# A nanobody against a Fusobacterium repeat protein

A cysteine, the only one in the target sequence, lies on a helix near two phenylalanines and a fringe of charged side chains. This is the site our nanobody addresses on a tetratricopeptide repeat protein from Fusobacterium.

Target: MAANYEKMGDYENAAKYYFKVITEENRRDTWIYKKAGAVFKKIGKYVEALDCYKKAKEFNGKNSSKEIDAEIAWLERKMK

Starting nanobody: QVQLVESGGGSVQAGGSLRLSCAASGSISGFEAMAWFRQAPGKGREGVAVIWGSAIYSDAVKGRFTISQDNAKNTLYLQMNSLKPEDTAMYYCAATRRFIFRRYIFKAEKYSYWGQGTQVTVSS

In silico complex, binder last:
């Protein structure tokens, strides 16, 4: 479970866990994409983080999230 | 289980146009990505265009090809304009329900559903 890796500060293994969950196990909800995005951002994988946050926004549908929008904007600036 | 069937291939002179269709036997609205791939003789299978939220194109076809889909008809399209002999290939429709990172959208191994292909031949 990724919560243990995150508590230990092992964000590289947390990222591998979230990668597996969202790609192989096909878990699809806003929460999992936000968590994965945050972990990928923490380890400097900004392209992957952006992909995750954009997917989280898609699952929010019409519901806006200033947090998700802010993360997307930050990542897009960083990768310039 | 969804089946994909391509149509619309054929022979055309350079500069010409073709429109490919990919009919799905079920709903396409649940796919994470739908794509066109192609394979020329003696080459590997390469990505051409993908709908992954929005349309994304390989550099080789950008500006000449347009990918689109009609969810009501469960059909993916590829409008191919300004065709070149280098576009000669077997064209395949592909899809996946699994999340895919943008850097991998042109990687054939990430796609679970495949059509049988339709041949496009462009003569000079």
């Amino acid at each position: 479970m990724a919560a243990n890796y995150e508590k230990m500060g092992d964000y590289e293994n947390a990222a591998k866990y979230y990668f597996k969950v969202i790609t192989e196990e096909n878990r699809r909800d806003t929460w999992i994409y936000k968590k994965a995005g945050a972990v990928f951002k923490k380890i400097g994988k900004y392209v992957e983080a952006l992909d995750c946050y954009k997917k989280a926004k898609e699952f929010n549908g019409k519901n806006s999230s200033k947090e998700i929008d802010a993360e997307i904007a930050w990542l897009e600036r960083k990768m310039k | 289980q969804v089946q994909l069937v391509e149509s619309g291939g054929g022979s055309v002179q350079a500069g010409g146009s073709l429109r490919l269709s990919c009919a799905a036997s079920g709903s396409i609205s649940g796919f994470e990505a739908m794509a066109w791939f192609r394979q020329a003789p003696g080459k590997g299978r390469e990505g051409v265009a993908v709908i992954w939220g929005s349309a994304i194109y390989s550099d080789a076809v950008k500006g000449r090809f347009t990918i689109s889909q009609d969810n009501a008809k469960n059909t993916l399209y590829l409008q191919m304009n300004s065709l070149k002999p280098e576009d000669t290939a077997m064209y395949y429709c592909a899809a996946t329900r699994r999340f895919i990172f943008r850097r991998y959208i042109f990687k054939a191994e990430k796609y679970s559903y495949w059509g049988q292909g339709t041949q496009v031949t462009v003569s000079s």

All structures here are computed, as is every verdict on whether a mutation helps binding, harms it or leaves it alone. Numbering runs sequentially along each chain, without an antibody scheme. Every mutation is in the nanobody, and each mutant is built on and compared with the working design, the best so far.

## The CDR3 aromatics and their neighbours

What happens with Arg98Asn/Phe101Tyr? The pair is predicted to be strongly deleterious. In the starting CDR3, Arg98 rests against the target's Glu24, while Phe101 nestles among its Phe19, Ile22, Thr23, Phe40, Glu48, Asp51 and Cys52. The mutant has no reliable pose, and we cannot apportion blame between the mutations.

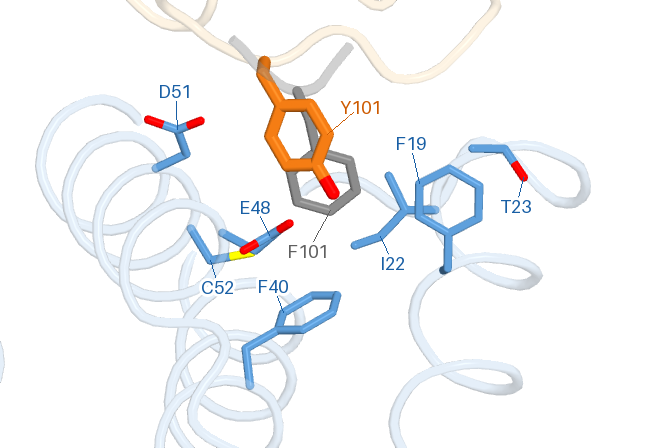
Phe101Tyr near Phe19, Phe40 and Cys52, with the old side chain gray, the new one orange and target residues blue. Only one of the repeated predictions is pictured each time, with dashes for its possible hydrogen bonds; the description keeps to bonds found in a majority of the models.

How about Phe101Met/Arg103Asn? This mutant is far less likely to bind, by the model, which cannot place it with confidence. Methionine is hydrophobic but lacks a flat ring, and asparagine lacks the charge for Arg103's salt bridge to the target's Glu48. Either loss could contribute.

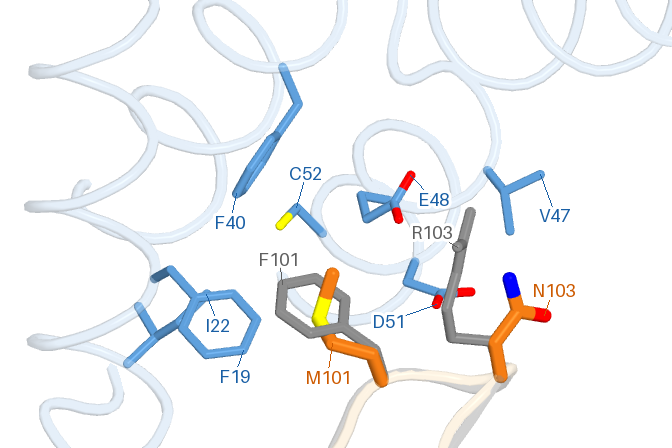
Phe101Met/Arg103Asn laid onto the earlier design's pose, near the target's Phe19, Phe40 and Glu48.

What should we expect from Glu32Gln/Phe99Trp? It is predicted to impair binding severely. Glu32, in CDR1, forms salt bridges with the target's Arg28 and Lys55, and Phe99 lies against its Ile22, Tyr33, Asp51 and Lys55. Removing the charge or enlarging the ring might explain why no convincing pose remains.

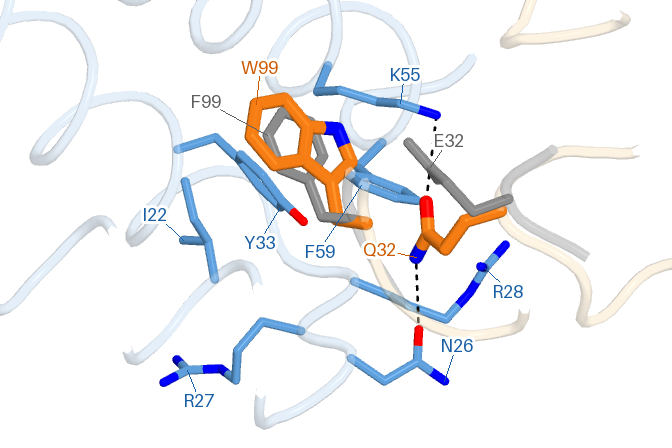
Glu32Gln/Phe99Trp with the target's Ile22, Arg28, Tyr33 and Lys55.

What does Phe101Trp do alone? It is predicted to be neutral, so the working design stands. The indole keeps the target's Phe19, Phe40, Glu48, Asp51 and Cys52 but lets go of Ile22 and Thr23. The nanobody's Trp52 gains the target's Lys54 and Lys55, while its Tyr104 leaves Phe19. The pocket apparently has room for a larger ring.

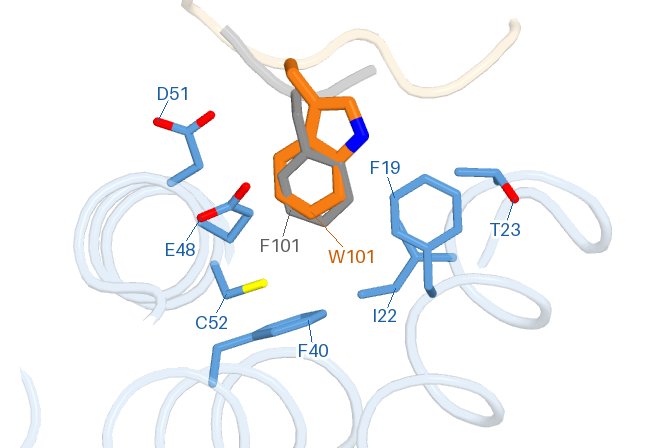
Phe101Trp among the target's Phe19, Phe40, Asp51 and Cys52.

And Arg97Met/Phe99Leu? The predicted effect is strongly deleterious, with no trustworthy pose. Arg97 only grazes the target's Asn26 and Arg28, so losing Phe99's ring against Ile22 and Tyr33 is the more tempting explanation, though the pair cannot prove it.

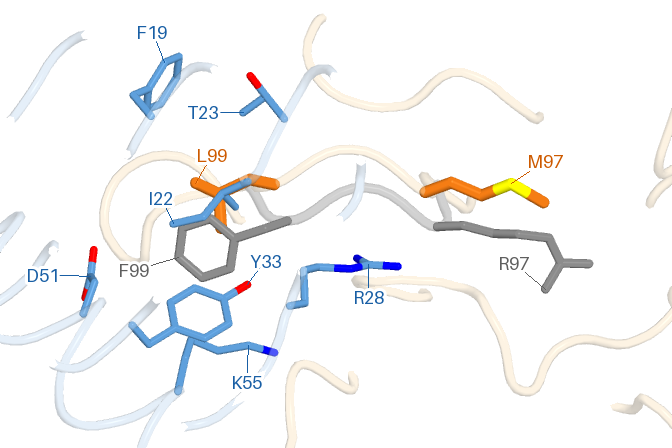
Arg97Met/Phe99Leu near the target's Ile22, Arg28 and Tyr33.

Where does Arg103Val leave us? Predicted binding is about unchanged, and we keep the working design. The salt bridge to the target's Glu48 disappears, and valine merely brushes Val47 and Glu48. That bridge seems dispensable, which shifts suspicion for the Phe101Met/Arg103Asn result toward methionine.

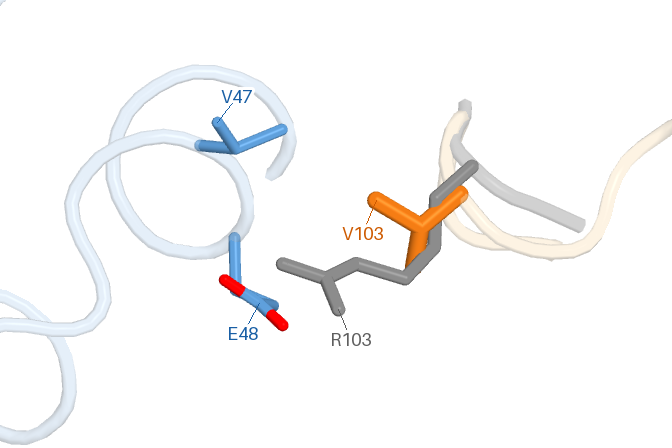
Arg103Val beside the target's Val47 and Glu48.

What about Phe101Tyr by itself? It is predicted to impair binding greatly. One added hydroxyl is enough to leave the model without a dependable pose. Since tryptophan fits, bulk alone is an unlikely cause. More plausibly, the hydroxyl finds no suitable partner in the pocket lined by the target's Phe19, Phe40 and Cys52.

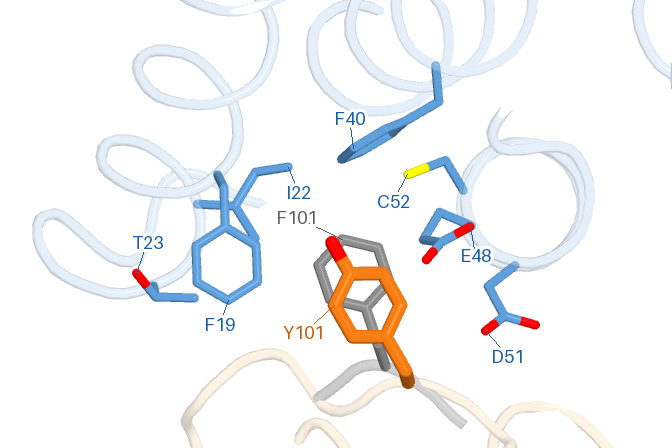
Phe101Tyr with the target's Phe19, Ile22, Phe40 and Cys52.

## CDR1, CDR3 and the target's loop

How does Glu32Asp/Arg98Thr fare? It is predicted to improve binding and becomes the working design. The shorter Asp32 gives up the salt bridge to the target's Arg28, keeps the one to Lys55 and adds a backbone hydrogen bond there. Thr98 hydrogen-bonds to the backbone of the target's Thr23 and lies along Thr23, Glu24 and Glu25.

The nanobody's Ser29 and Gly30 also gain backbone hydrogen bonds to the target's Arg28, although Phe101 slips away from Cys52. Shorter side chains may let the loops settle closer, but neither mutation can claim sole credit.

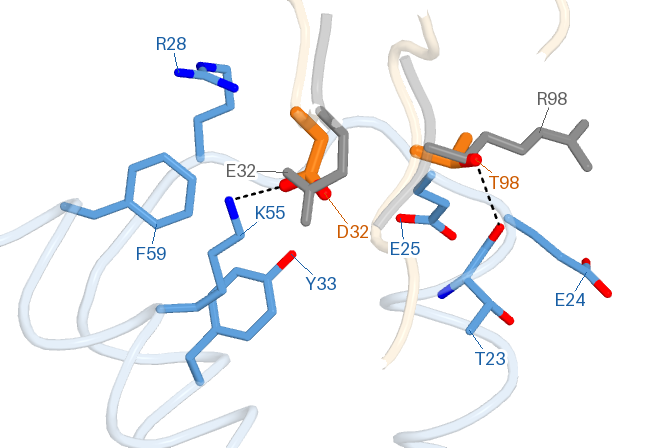
Glu32Asp/Arg98Thr with the target's Thr23, Glu24, Arg28 and Lys55.

What follows from Phe31Ile/Thr98His? By the model, this mutant is much less likely to bind. Ile31 makes a backbone hydrogen bond to the target's Arg28, which Phe31 hardly reached, and Asp32 regains its bridge there. But His98 loses threonine's hydrogen bond and only skims the target's Thr23 and Glu24, while Ser29 and Phe99 lose their bonds to its Arg28 and Ile22. The stiff imidazole may fit this edge poorly, though isoleucine could share the blame.

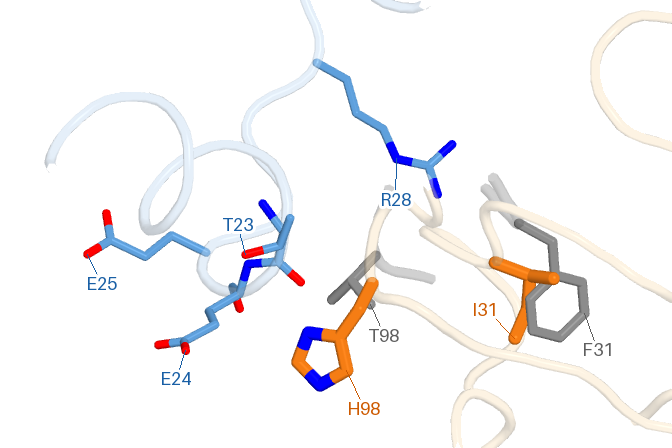
Phe31Ile/Thr98His near the target's Thr23, Glu24 and Arg28.

Now, what of Thr98Arg/Phe101Trp? The combination is predicted to be beneficial, and we carry it forward. The restored Arg98 hydrogen-bonds to the target's backbone at Glu24 as well as Thr23, and Trp101 recovers the contact with Cys52. Asp32 bridges both Arg28 and Lys55 of the target, and Phe99 trades its backbone bond with Ile22 for one with Asn26. Tryptophan was neutral earlier, so the gain may come from arginine, or from how either works alongside Asp32.

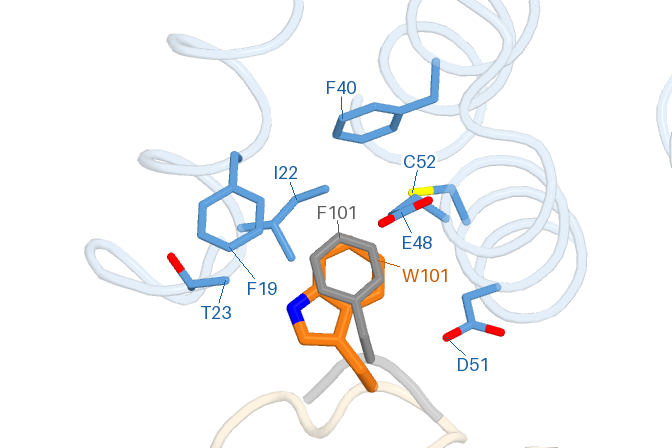
Phe101Trp with the target's Phe19, Thr23, Phe40 and Cys52.

What comes of Asp32Tyr/Ser54Asp? It is predicted to be neutral and is not kept. Tyr32 sacrifices the salt bridges, but hydrogen-bonds to the target's Asn26, Tyr33 and Arg27 backbone and leans on Arg28 and Phe59. In CDR2, where Ser54 had no steady partner, Asp54 pairs with the target's Lys54. Arg102 gains a salt bridge to the target's Asp51, while Arg97, Arg98 and Phe99 lose hydrogen bonds to its Glu24 or Asn26. Gains and losses seem to cancel.

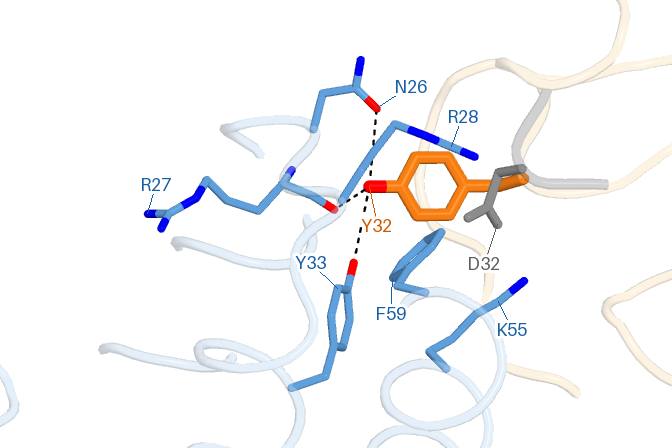
Asp32Tyr with the target's Asn26, Arg28, Tyr33 and Phe59.

## The middle of CDR3

What does the model make of Phe99Leu/Trp101Tyr? It predicts a large impairment of binding and finds no credible pose. Leucine removes the ring that lies on the target's Ile22, Tyr33 and Lys55, and tyrosine brings its hydroxyl to the Phe19 pocket. Tyrosine alone was damaging earlier, so we learn little about leucine.

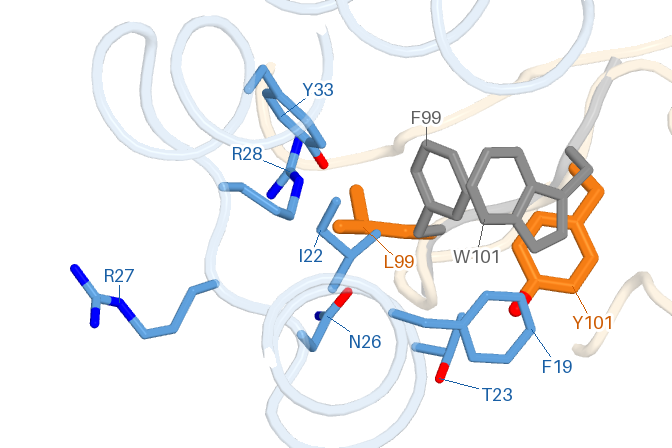
Phe99Leu/Trp101Tyr laid onto the earlier design's pose, near the target's Phe19, Ile22 and Tyr33.

How will Arg97Gln/Trp101Gly behave? It is predicted to be highly deleterious, and its placement is uncertain. Arg97's hydrogen bond to the target's Asn26 involves backbone, so glutamine could in principle keep it. Glycine, however, has no side chain to set against the target's Phe19, Phe40 and Cys52, making it the likelier cause.

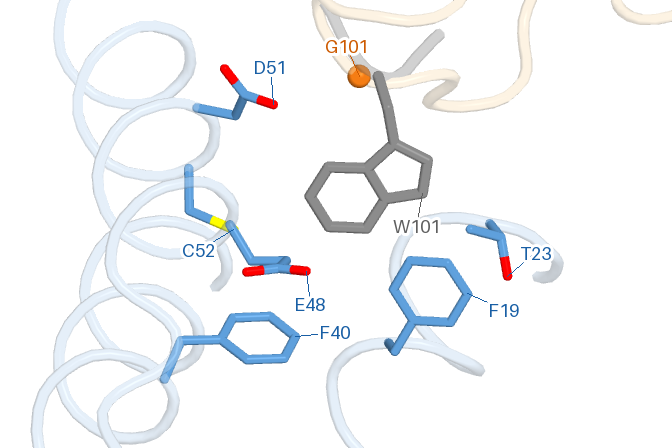
Trp101Gly with the target's Phe19, Phe40, Asp51 and Cys52.

What might Ile100Thr do? This mutant is more likely to bind, by the model, and becomes the working design. Neither side chain holds a steady contact with the target, so direct contacts do not explain the gain. Nearby, Arg98 now rests on the target's Asn26, and Arg102 no longer sits close to the like-charged Lys54. Threonine may subtly reshape the loop.

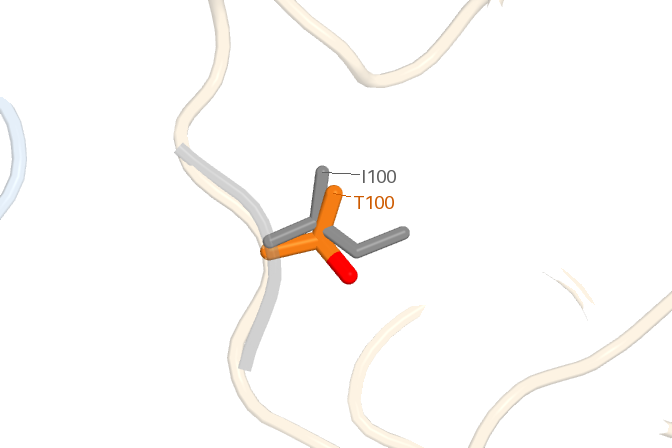
Ile100Thr, with no target residue close enough to be drawn.

And what of Asp32Tyr/Arg102Ile? Together they are predicted to impair binding heavily. Tyr32 again swaps salt bridges for packing and hydrogen bonds around the target's Arg28, Tyr33 and Phe59. Ile102 keeps the backbone bond to the target's Asp51, but Arg98 and Phe99 lose bonds to its Glu24 and Asn26. The earlier Tyr32 mutant had new salt bridges from Asp54 and Arg102, and their absence may leave these losses uncompensated.

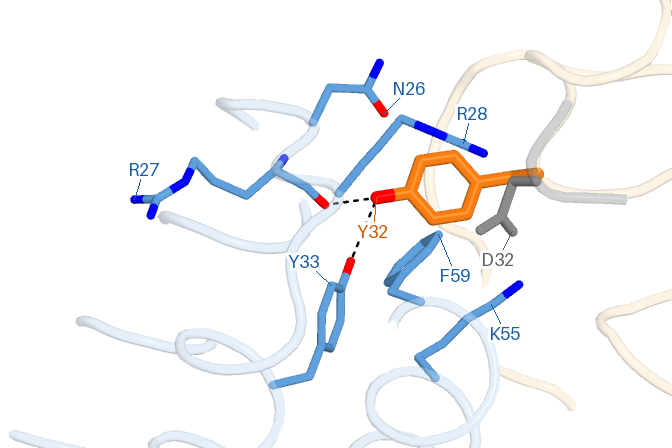
Asp32Tyr near the target's Arg28, Tyr33, Lys55 and Phe59.

## CDR2 and the helix bearing the target's Lys54

What is the effect of Gly53His? It is predicted to be strongly deleterious. Glycine scarcely meets the target's Lys55 and Glu58, whereas histidine presses on Lys54. Across the interface, Arg98 loses its hold on the target's Glu24 backbone and Asn26. A side chain here may tilt the nanobody, or disturb a turn that needs glycine's flexibility.

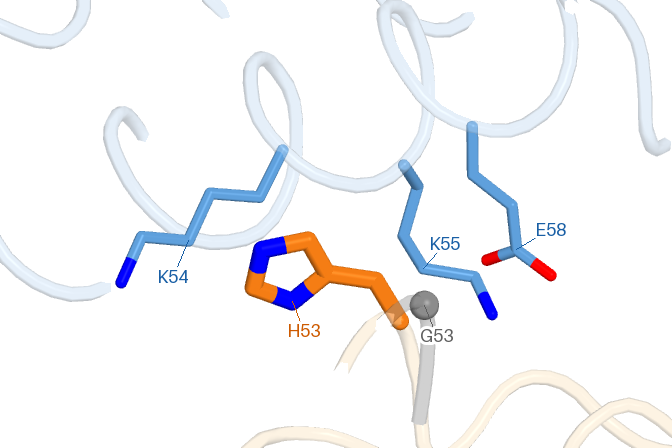
Gly53His beside the target's Lys54, Lys55 and Glu58.

How does Gly53Ser/Arg102Phe compare? It is far less likely to bind, by the model. Ser53 also meets the target's Lys54, and Arg98 again leaves Asn26, while Phe102 preserves the backbone bond to Asp51. Even a small side chain may be unwelcome at position 53, although removing Arg102 could also matter.

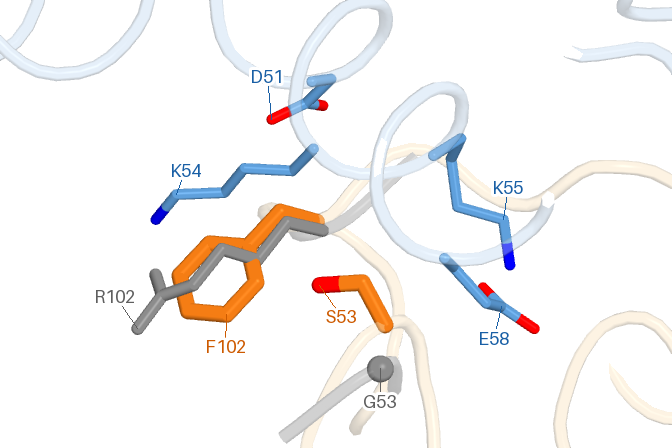
Gly53Ser/Arg102Phe with the target's Asp51, Lys54, Lys55 and Glu58.

## The whole interface

The best design carries Glu32Asp/Ile100Thr/Phe101Trp. It has a confidently modelled interface and is predicted to bind far better than the starting nanobody.

Final nanobody: QVQLVESGGGSVQAGGSLRLSCAASGSISGFDAMAWFRQAPGKGREGVAVIWGSAIYSDAVKGRFTISQDNAKNTLYLQMNSLKPEDTAMYYCAATRRFTWRRYIFKAEKYSYWGQGTQVTVSS

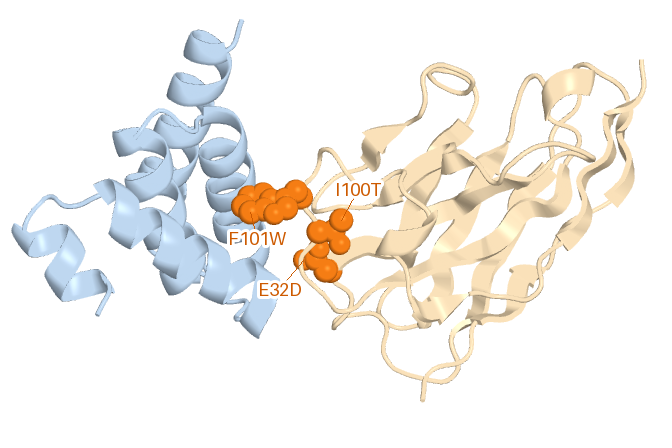
The final complex, with the target pale blue, the nanobody pale orange and side chains that differ from the start as orange spheres.

So what does this target want? The predictions favor tryptophan or phenylalanine at nanobody position 101, filling the pocket of the target's Phe19, Phe40 and Cys52. They favor keeping Phe99 against the target's Ile22 and Tyr33, though its replacements are only ever tested in pairs. Aspartate at nanobody position 32 suits the target's Arg28 and Lys55, and Arg98 supplies hydrogen bonds to the backbone of its Thr23 and Glu24.

Around this core, the predictions favor the nanobody's Thr100, its Trp52 resting on the target's Asp51, Lys54 and Lys55, and Gly53 left bare. Arg102 is safest retained, whereas Arg103's salt bridge appears optional. They argue most clearly against tyrosine at 101 and histidine at 53, and more tentatively against removing the ring at 99 or 101 or loosening CDR3's hold on the target's Glu24 and Asn26.